Biochemist: The target is a ferritin/DPS domain-containing protein from Bacteria, and the binder is an 85-residue minibinder.
Target sequence: MKPIACDLPYPMLDNLVADVRTGQILSFAYATVNGELTAVLQYAYQNFLLQTADEQTAEILMGISMTEMHHFKLLGTTMYKLGVTPTVTQRPGGNVPYNSGCVSQSTNIQKMLMDDLKSELNAIAEYKKMLMVMRNEQVEALVERIILDEQLHVETLKQLMTSAKSN
Starting binder sequence: DRLEDLLEDAAERARDLLDRFSSRFSDDDDDDDFDLFLAAVDVYEELVDLYFRVRSDNDDDDDDDDEDEFDDVADDLDELEEDDR

A model of the two together, with the target as the first chain:
């Protein structure tokens, strides 16, 4: 299984200094309802359901899940370096635990793909809003790089939807 | 500012269309529903692109005015989370 990611390196954040505000901004993409943890679980769930019915689609969705896991790792690691403990909570700085209610668990492949495409588009918009308010160029470079992967996921999902229609 | 607000509202309404198509999708294979959903996605993407282009122009005009606005910027991120509810 191969991750669905752009063939570009992620920026190295070797000399980050504490910056709690930036870490709090990043936490909106971490384990919130629309964050990276939800993406990991949603794509993985879809892979499990489609392995025998549509192996090619299942493999692609797991490839996307693997990239989202890498994003989740990058966010959690970066948040911690910035002074924000990466607790798995739905709200930044809150005490609302993450739960399965965050994850779309449709059993219909067309609905899966529609939900996935909406989620990717929402993620891109949210990351772009972070860039408008963030004042940490090193972390902005990370967010910009993540957006490239999310844009690749959008195009991948559009192609899957077009192929499903042509069937 | 007024243009930015109009684009944000239009993008939010386009997002609502995406939700309506996906929530009303039947198990029947209906190619028209996929075509309409993908067309709505194209509209949403263009509106969001315009919104950020206009917002970026406005933020460049305001960046030097008030260093205390950093806290207000964090509040804007909270509003984005509310729209997902």
């Amino acid at each position: 299984m191969k991750p669905i990611a752009c063939d570009l390196p992620y920026p190295m954040l070797d000399n980050l200094v504490a910056d709690v505000r930036t870490g709090q901004i990043l936490s909106f993409a971490y384990a919130t309802v629309n964050g990276e943890l939800t993406a990991v679980l949603q794509y993985a769930y879809q892979n499990f359901l489609l392995q025998t019915a549509d192996e090619q689609t299942a493999e692609i969705l797991m490839g996307i899940s693997m990239t989202e896991m890498h994003h989740f790792k990058l966010l959690g690691t970066t948040m911690y370096k910035l002074g924000v403990t990466p607790t798995v909570t739905q709200r930044p700085g809150g005490n609302v635990p993450y739960n399965s209610g965050c994850v779309s668990q449709s059993t219909n492949i067309q609905k899966m793909l529609m939900d996935d495409l909406k989620s990717e588009l929402n993620a891109i918009a949210e990351y772009k809003k972070m860039l408008m308010v963030m004042r940490n160029e090193q972390v902005e470079a990370l967010v910009e790089r993540i957006i490239l992967d999310e844009q690749l996921h959008v195009e991948t999902l559009k192609q899957l939807m077009t192929s499903a229609k042509s069937n | 500012d007024r243009l930015e607000d109009l684009l944000e509202d239009a993008a939010e309404r386009a997002r609502d269309l995406l939700d309506r198509f996906s929530s009303r999708f039947s198990d029947d294979d209906d190619d028209d529903d996929f075509d309409l959903f993908l067309a709505a996605v194209d509209v949403y993407e263009e509106l969001v692109d315009l919104y950020f282009r206009v917002r970026s122009d406005n933020d460049d005009d305001d960046d030097d005015d008030d260093e205390d606005e950093f806290d207000d910027v964090a509040d804007d991120l909270d509003e984005l989370e509310e729209d997902d509810r």
Structures and binding outcomes alike are computed here, the effects being predicted by scoring interfaces that a model generated, and none of it is measured. The first candidate carries p.Glu45Trp, in the binder's helix 2. What happens?

Structural biologist: The modelled interface deteriorates badly, so the parent sequence stays as it was. Glu45 packs against target Leu121 and forms a salt bridge with target Lys158, though it also sits near target Glu155, a like charge. With Trp45 the model settles on no reliable placement, so there are no new contacts to read. A plausible reason is that a large, neutral ring cannot replace the charge pairing with Lys158.

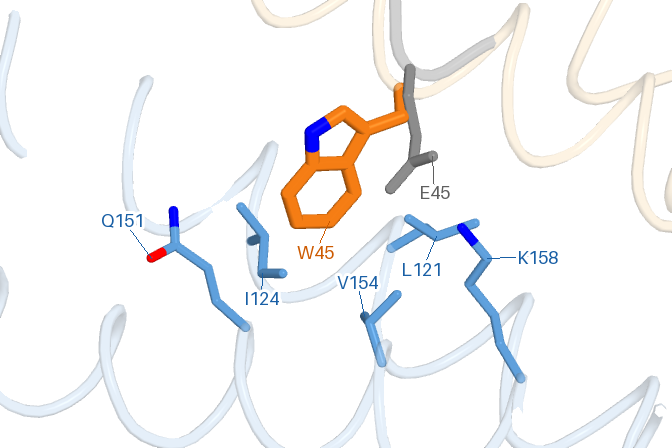
Close-up of p.Glu45Trp, with the old side chain gray, the new one orange and target residues Leu121, Ile124, Gln151, Val154 and Lys158 blue. These views use one predicted model apiece and draw its polar contacts as dashes; the discussion ignores those that don't recur across predictions.

Biochemist: Next is p.Phe25Ser/p.Tyr44Trp, one edit in helix 1 and one in helix 2. How does the pair do?

Structural biologist: It ranks far lower, and neither edit is kept. Phe25 packs on target Gln110 and Met114, whereas Ser25 holds no steady contact. Trp44 keeps Tyr44's packing on target Leu121 and adds Ala125. Elsewhere, binder Leu18, Ser22 and Asp27 lose contacts with target Lys118, Met114 and Asn108. Serine is probably too small and polar to fill phenylalanine's place, but the pair cannot tell us how much of the damage belongs to each edit.

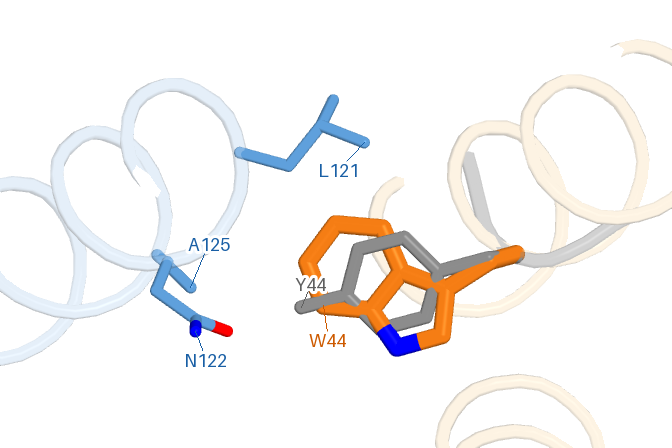
Close-up of p.Tyr44Trp, with target residues Leu121, Asn122 and Ala125.

Biochemist: Then p.Leu38Ala, also in helix 2. Leucine is cut back to a single methyl group. Does that matter?

Structural biologist: Predicted affinity hardly moves, and the parent sequence is retained. Leu38 packs on target Met161, and Ala38 has no steady contact. Binder Phe34 picks up target Ala164, while Asp35 stops packing on target Lys165. The lost leucine contact may simply contribute little.

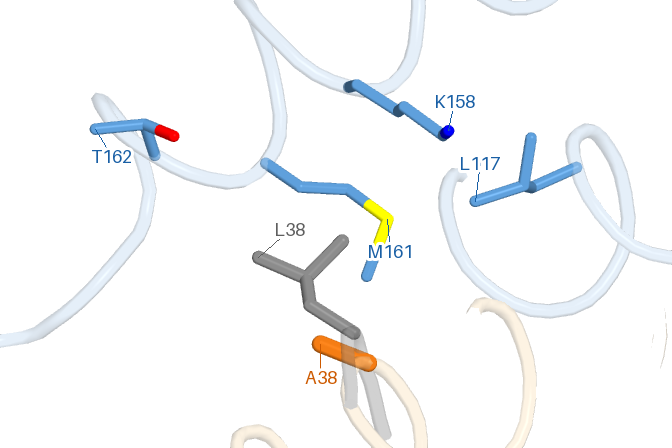
Close-up of p.Leu38Ala, with target residues Leu117, Lys158, Met161 and Thr162.

Biochemist: What about p.Arg55Val/p.Leu77Ile, near the end of helix 2 and in helix 3?

Structural biologist: This candidate ranks level with the parent sequence, which remains in place. Arg55 and Val55 both pack on target Met132, and position 77 has no steady target contact with either side chain. The pose shifts, bringing a salt bridge between binder Asp49 and target Lys128 but losing Asp35's packing on Lys165. Since Met132 is nonpolar, valine may serve there about as well as the longer arginine.

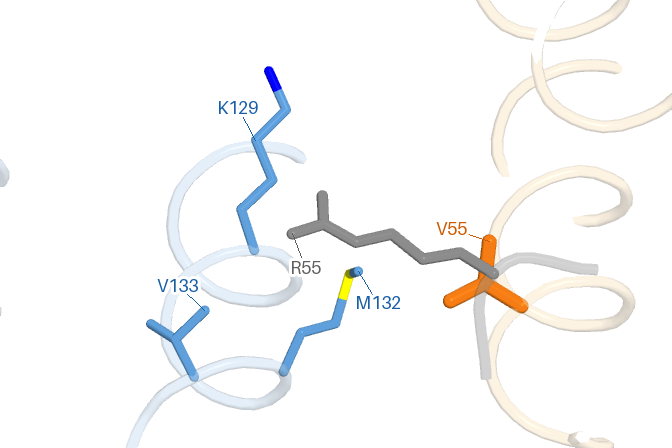
Close-up of p.Arg55Val, with target residues Lys129, Met132 and Val133.

Biochemist: p.Asp59Arg reverses a charge farther along helix 2. Does the longer side chain find a partner?

Structural biologist: It does, yet the candidate is expected to bind about as well as before, and the edit is not carried forward. Asp59 has only a marginal contact with target Met132. Arg59 packs on that residue and hydrogen-bonds to the target backbone at Leu131 and Met132. The contacts alone do not explain why these additions bring no predicted gain.

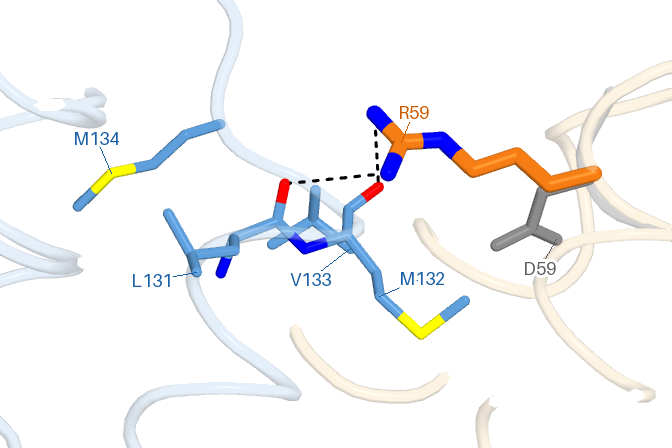
Close-up of p.Asp59Arg, with target residues Leu131, Met132, Val133 and Met134.

Biochemist: Now p.Phe25Leu/p.Asp29Asn, which returns to position 25 and adds an edit in the loop after helix 1.

Structural biologist: There is no real change in rank, so the parent sequence stands. Leu25 still packs on target Met114 but gives up Gln110. Asn29, where aspartate had no steady contact, hydrogen-bonds to target Asn108 and packs on Gln110. Asp35 again loses its packing on Lys165. The new polar contacts may offset the smaller side chain at 25, though a paired test cannot show that.

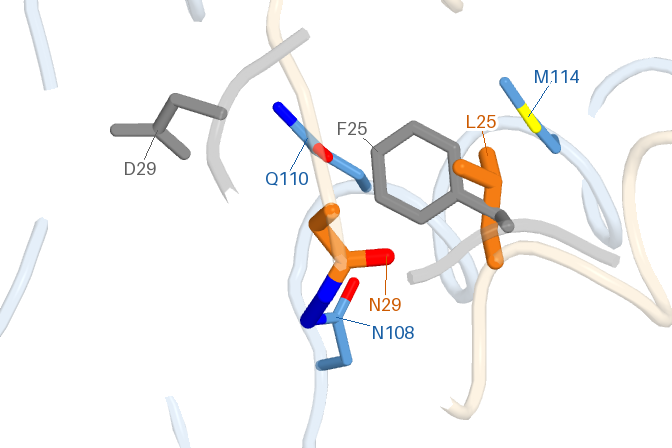
Close-up of p.Phe25Leu/p.Asp29Asn, with target residues Asn108, Gln110 and Met114.

Biochemist: Position 25 comes up again in p.Phe25Tyr/p.Phe34Arg. The second edit puts a positive charge at the start of helix 2.

Structural biologist: The modelled interface improves, and both edits enter the parent sequence. Tyr25 keeps Phe25's packing on target Gln110 and Met114 and reaches Lys111 as well. Arg34 holds on to Met161 but gives up Phe34's contacts with Gln110 and Met114. Binder Asp35 also loses its salt bridge and packing with Lys165. Tyrosine keeps an aromatic ring while adding polarity, which may suit this mixed patch, but the credit cannot be divided between the edits.

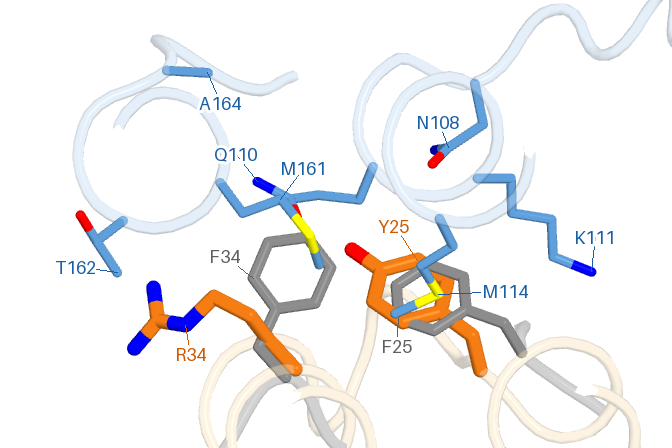
Close-up of p.Phe25Tyr/p.Phe34Arg, with target residues Asn108, Gln110, Lys111, Met114, Met161, Thr162 and Ala164.

Biochemist: With those two in place, p.Val73Ala trims a side chain in helix 3. What is the result?

Structural biologist: Predicted affinity stays about where it was, and Val73 is kept. Both valine and alanine pack on target Phe28, while binder Phe70 gains contacts with target Lys129 and Met130. The retained contact suggests that the smaller nonpolar side chain is sufficient here.

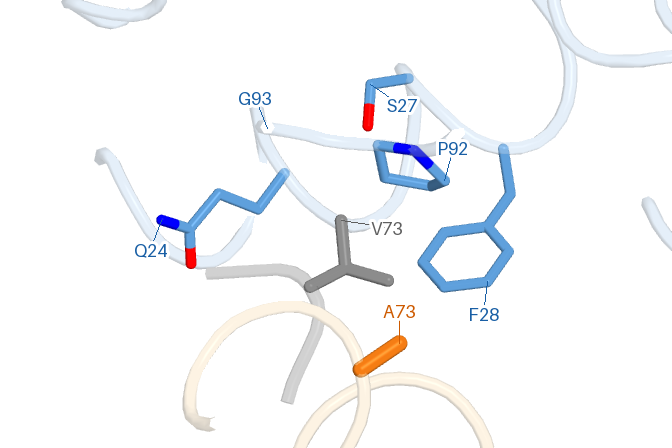
Close-up of p.Val73Ala, with target residues Gln24, Ser27, Phe28, Pro92 and Gly93.

Biochemist: p.Ser26Glu sits beside Tyr25 in helix 1 and introduces a negative charge.

Structural biologist: This one is expected to be a stronger binder, and it becomes part of the parent sequence. Ser26 has no steady target contact. Glu26 forms a salt bridge with target Lys111 and packs on both Lys111 and Met114. Asp49 also gains a salt bridge with Lys128, although binder Phe37, Val41 and Phe52 each lose one packing contact. The likeliest reason is the match of opposite charges at Lys111.

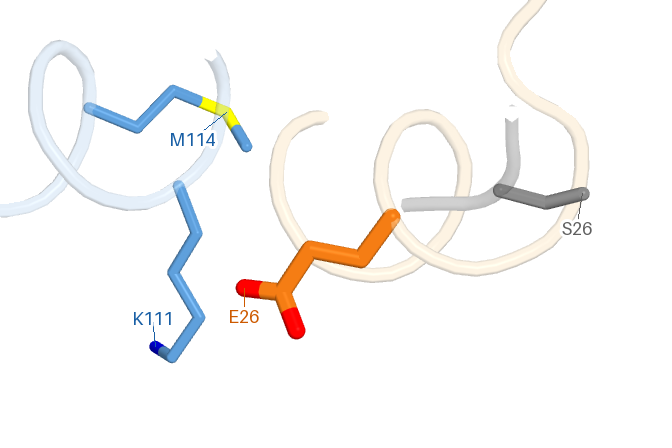
Close-up of p.Ser26Glu, with target residues Lys111 and Met114.

Biochemist: The next candidate has p.Asp19Asn/p.Asp33Tyr, removing two negative charges, one in helix 1 and one in helix 2.

Structural biologist: It ranks lower, and both aspartates stay. Asp19 makes a salt bridge with target Lys118, which Asn19 replaces with a hydrogen bond. Position 33 has no steady target contact before or after. The pose shifts too, costing Asp49's salt bridge with Lys128 and Val73's packing on Phe28. Losing the charge opposite Lys118 may contribute, but the second edit leaves that unproven.

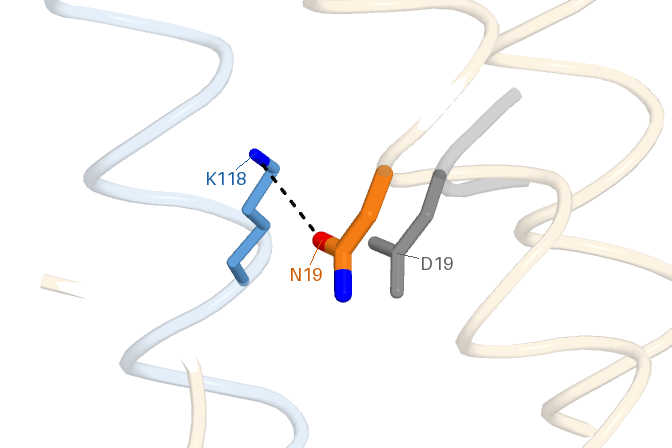
Close-up of p.Asp19Asn, with target residue Lys118.

Biochemist: p.Arg15Tyr/p.Leu38Phe puts one new aromatic ring in helix 1 and another in helix 2. Does the added surface help?

Structural biologist: The modelled interface deteriorates, so neither edit is adopted. Arg15 hydrogen-bonds to target Asn122, while Tyr15 packs on Asn122 and Lys118. Phe38 packs on target Lys158 and Met161, just as Leu38 does in the current parent sequence. The pose shifts, and Glu26 loses its salt bridge with Lys111. That lost charge pair may be part of the cost, but the two edits cannot be separated here.

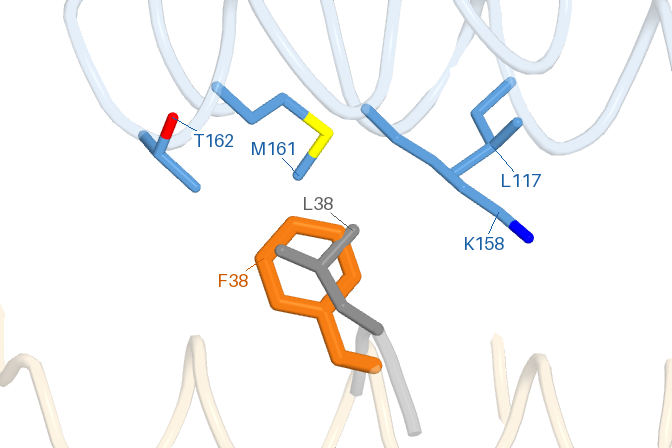
Close-up of p.Leu38Phe in the paired candidate, with target residues Leu117, Lys158, Met161 and Thr162.

Biochemist: p.Leu38Phe on its own should help to separate them. What does it do?

Structural biologist: Alone, it sends predicted affinity down sharply, and leucine stays. Phe38 touches the same two target residues, Lys158 and Met161, so its own contacts do not reveal the problem. Elsewhere, Glu26 no longer packs on Lys111, and Arg34 no longer packs on Met161. The larger ring may fit poorly here, whereas the smaller Ala38 was tolerated in the earlier parent sequence.

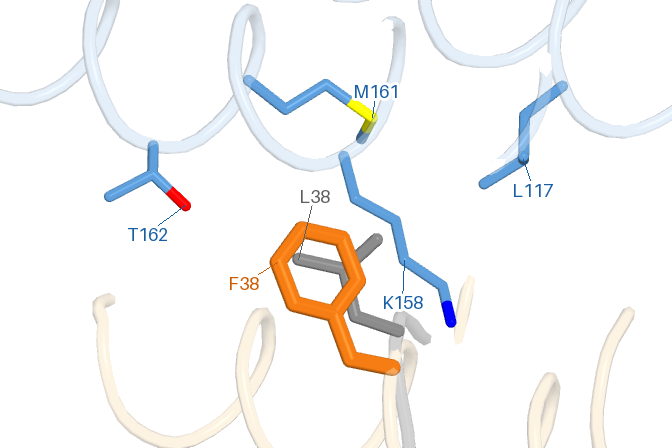
Close-up of p.Leu38Phe as a single edit, with target residues Leu117, Lys158, Met161 and Thr162.

Biochemist: p.Ser56Ile replaces a small polar residue in helix 2 with a nonpolar one.

Structural biologist: The predicted ranking is essentially unchanged, and Ser56 remains. Serine makes no steady target contact, while Ile56 packs on target Met132. Binder Glu69 also gains packing on target Val133. The nonpolar match with Met132 is reasonable, but the contacts do not show why it adds nothing noticeable.

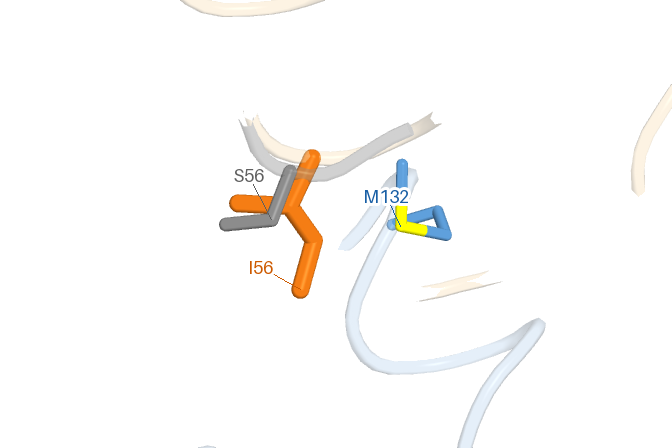
Close-up of p.Ser56Ile, with target residue Met132.

Biochemist: p.Tyr44Phe removes just a hydroxyl group. Is the ring enough on its own?

Structural biologist: Apparently not: this is expected to be a weaker binder, and Tyr44 stays. Both side chains pack on target Leu121. The pose shifts, with Arg34 gaining Met114 and Phe37 gaining Lys118, yet those contacts do not compensate. Tyrosine's polarity may matter here, although the model shows no hydrogen bond from it to the target.

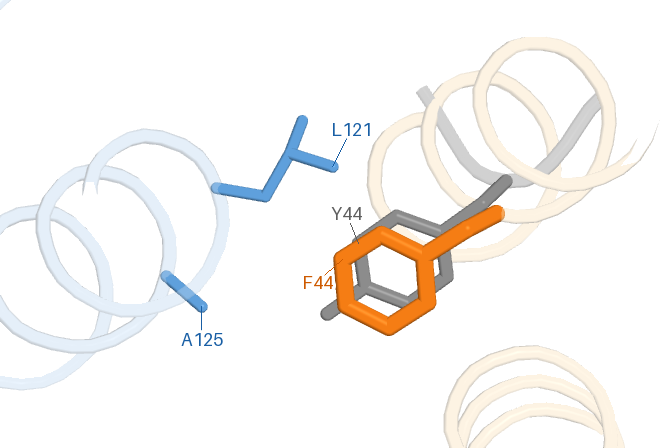
Close-up of p.Tyr44Phe, with target residues Leu121 and Ala125.

Biochemist: p.Phe52Ala takes away a whole ring toward the far end of helix 2.

Structural biologist: Predicted affinity falls, and Phe52 is kept. The phenylalanine packs on target Lys128, Lys129 and Met132, and Ala52 has no steady contact with any of them. Tyr51 gains Met132, but Ser22 loses Met114, and Glu26 comes near target Asp115, a like charge. Alanine is probably too small to replace the broad nonpolar surface of the ring.

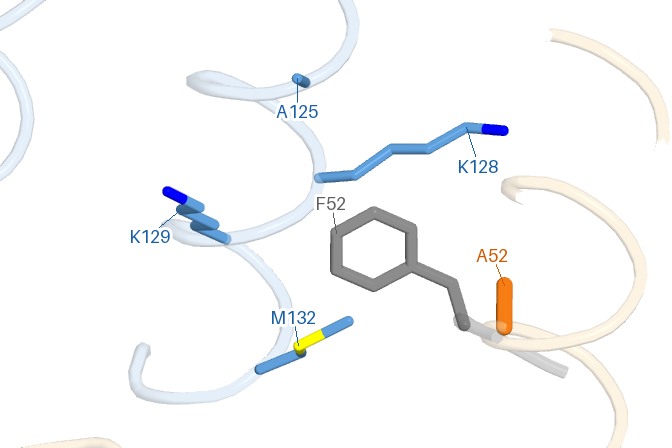
Close-up of p.Phe52Ala, with target residues Ala125, Lys128, Lys129 and Met132.

Biochemist: Position 45 returns with p.Glu45Leu, which swaps the charge for a nonpolar chain.

Structural biologist: The candidate holds level, and Glu45 stays in the parent sequence. Leu45 gives up the salt bridge with Lys158 but keeps Leu121 and adds target Ile124 and Val154. The pose shifts, Tyr25 reaches Met161, and Asp42 comes near Glu155. Nonpolar packing may roughly pay for the lost charge pair.

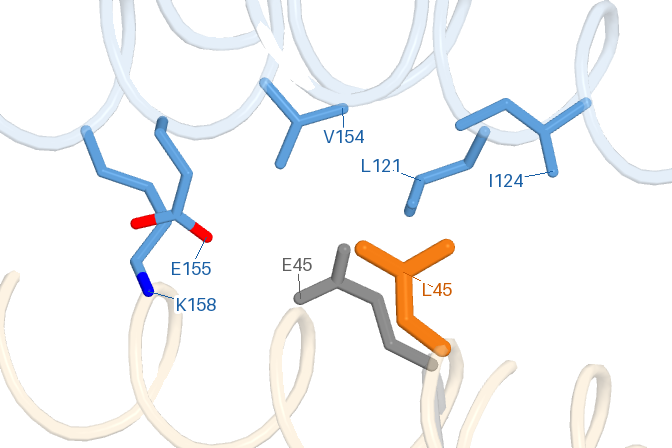
Close-up of p.Glu45Leu, with target residues Leu121, Ile124, Val154, Glu155 and Lys158.

Biochemist: And p.Glu45Leu/p.Phe70Ala, which adds the loss of a helix 3 ring?

Structural biologist: Again there is little difference in rank, and neither edit is carried forward. Leu45 makes the same new contacts. Phe70 packs on target Ile25, Phe28, Met130 and Val133, while Ala70 has only a marginal contact with Val133. As Leu45 alone also ranks level, Phe70 may contribute less than its many contacts suggest, at least beside Leu45.

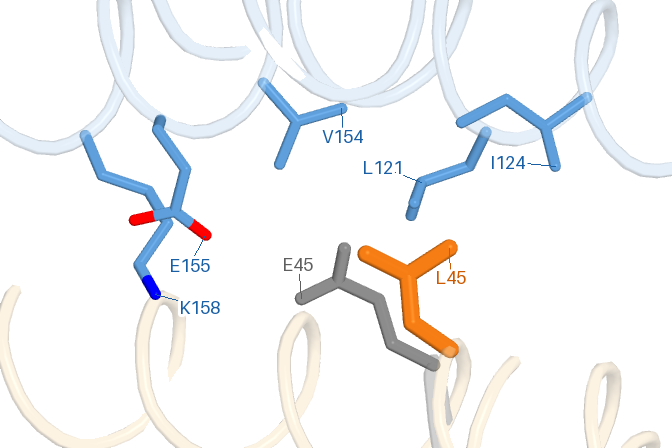
Close-up of p.Glu45Leu in the candidate that also carries p.Phe70Ala, with target residues Leu121, Ile124, Val154, Glu155 and Lys158.

Biochemist: p.Leu38Ile keeps position 38 nonpolar and similar in size. How does it compare?

Structural biologist: It is predicted to perform about the same, so Leu38 remains. Both side chains pack on target Lys158 and Met161. Their similar size and polarity probably explain the match.

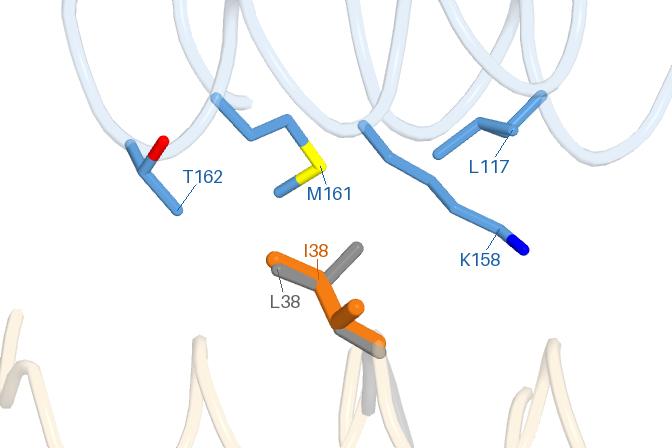
Close-up of p.Leu38Ile, with target residues Leu117, Lys158, Met161 and Thr162.

Biochemist: Which sequence is the overall best, then?

Structural biologist: It is the one with p.Phe25Tyr/p.Phe34Arg/p.Ser26Glu, and it ranks far higher than the starting design in the predictions.
Best binder sequence: DRLEDLLEDAAERARDLLDRFSSRYEDDDDDDDRDLFLAAVDVYEELVDLYFRVRSDNDDDDDDDDEDEFDDVADDLDELEEDDR

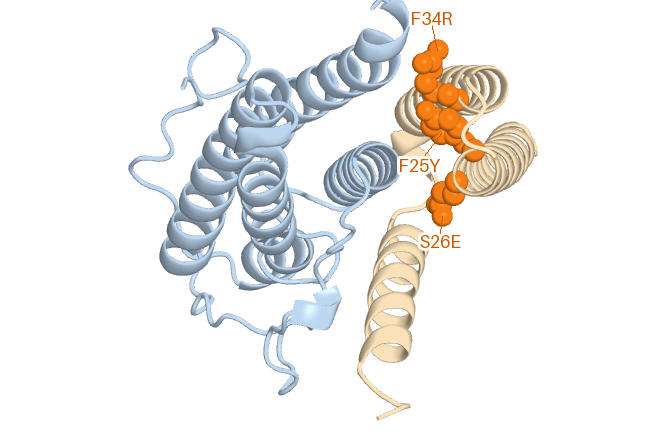
The whole final complex, with the target pale blue, the binder pale orange and the side chains that differ from the start shown as orange spheres.

Biochemist: What does this target want from a binder?

Structural biologist: The predictions favor a binder that matches both the target's lysines and its nonpolar patches. In helix 1, an acid at 26 suits Lys111, and Asp19 is worth keeping opposite Lys118, though its test included a second edit. At 25, tyrosine is the favored choice, with its credit shared with Arg34; serine appeared only in a pair that fared badly.

In helix 2, keep the phenylalanine at 52 for Lys128, Lys129 and Met132, and the tyrosine at 44 beside Leu121. Position 38 accepts leucine, isoleucine or alanine, but phenylalanine is best avoided. Position 45 accepts glutamate, which pairs with Lys158, or leucine, which packs on nonpolar neighbors, but not tryptophan.

Helix 3 looks more forgiving: Val73 can shrink to alanine, and Phe70 did so without a clear penalty beside Leu45. The wider caution is that added contacts are no guarantee of a better prediction, as Arg59 and Ile56 both show.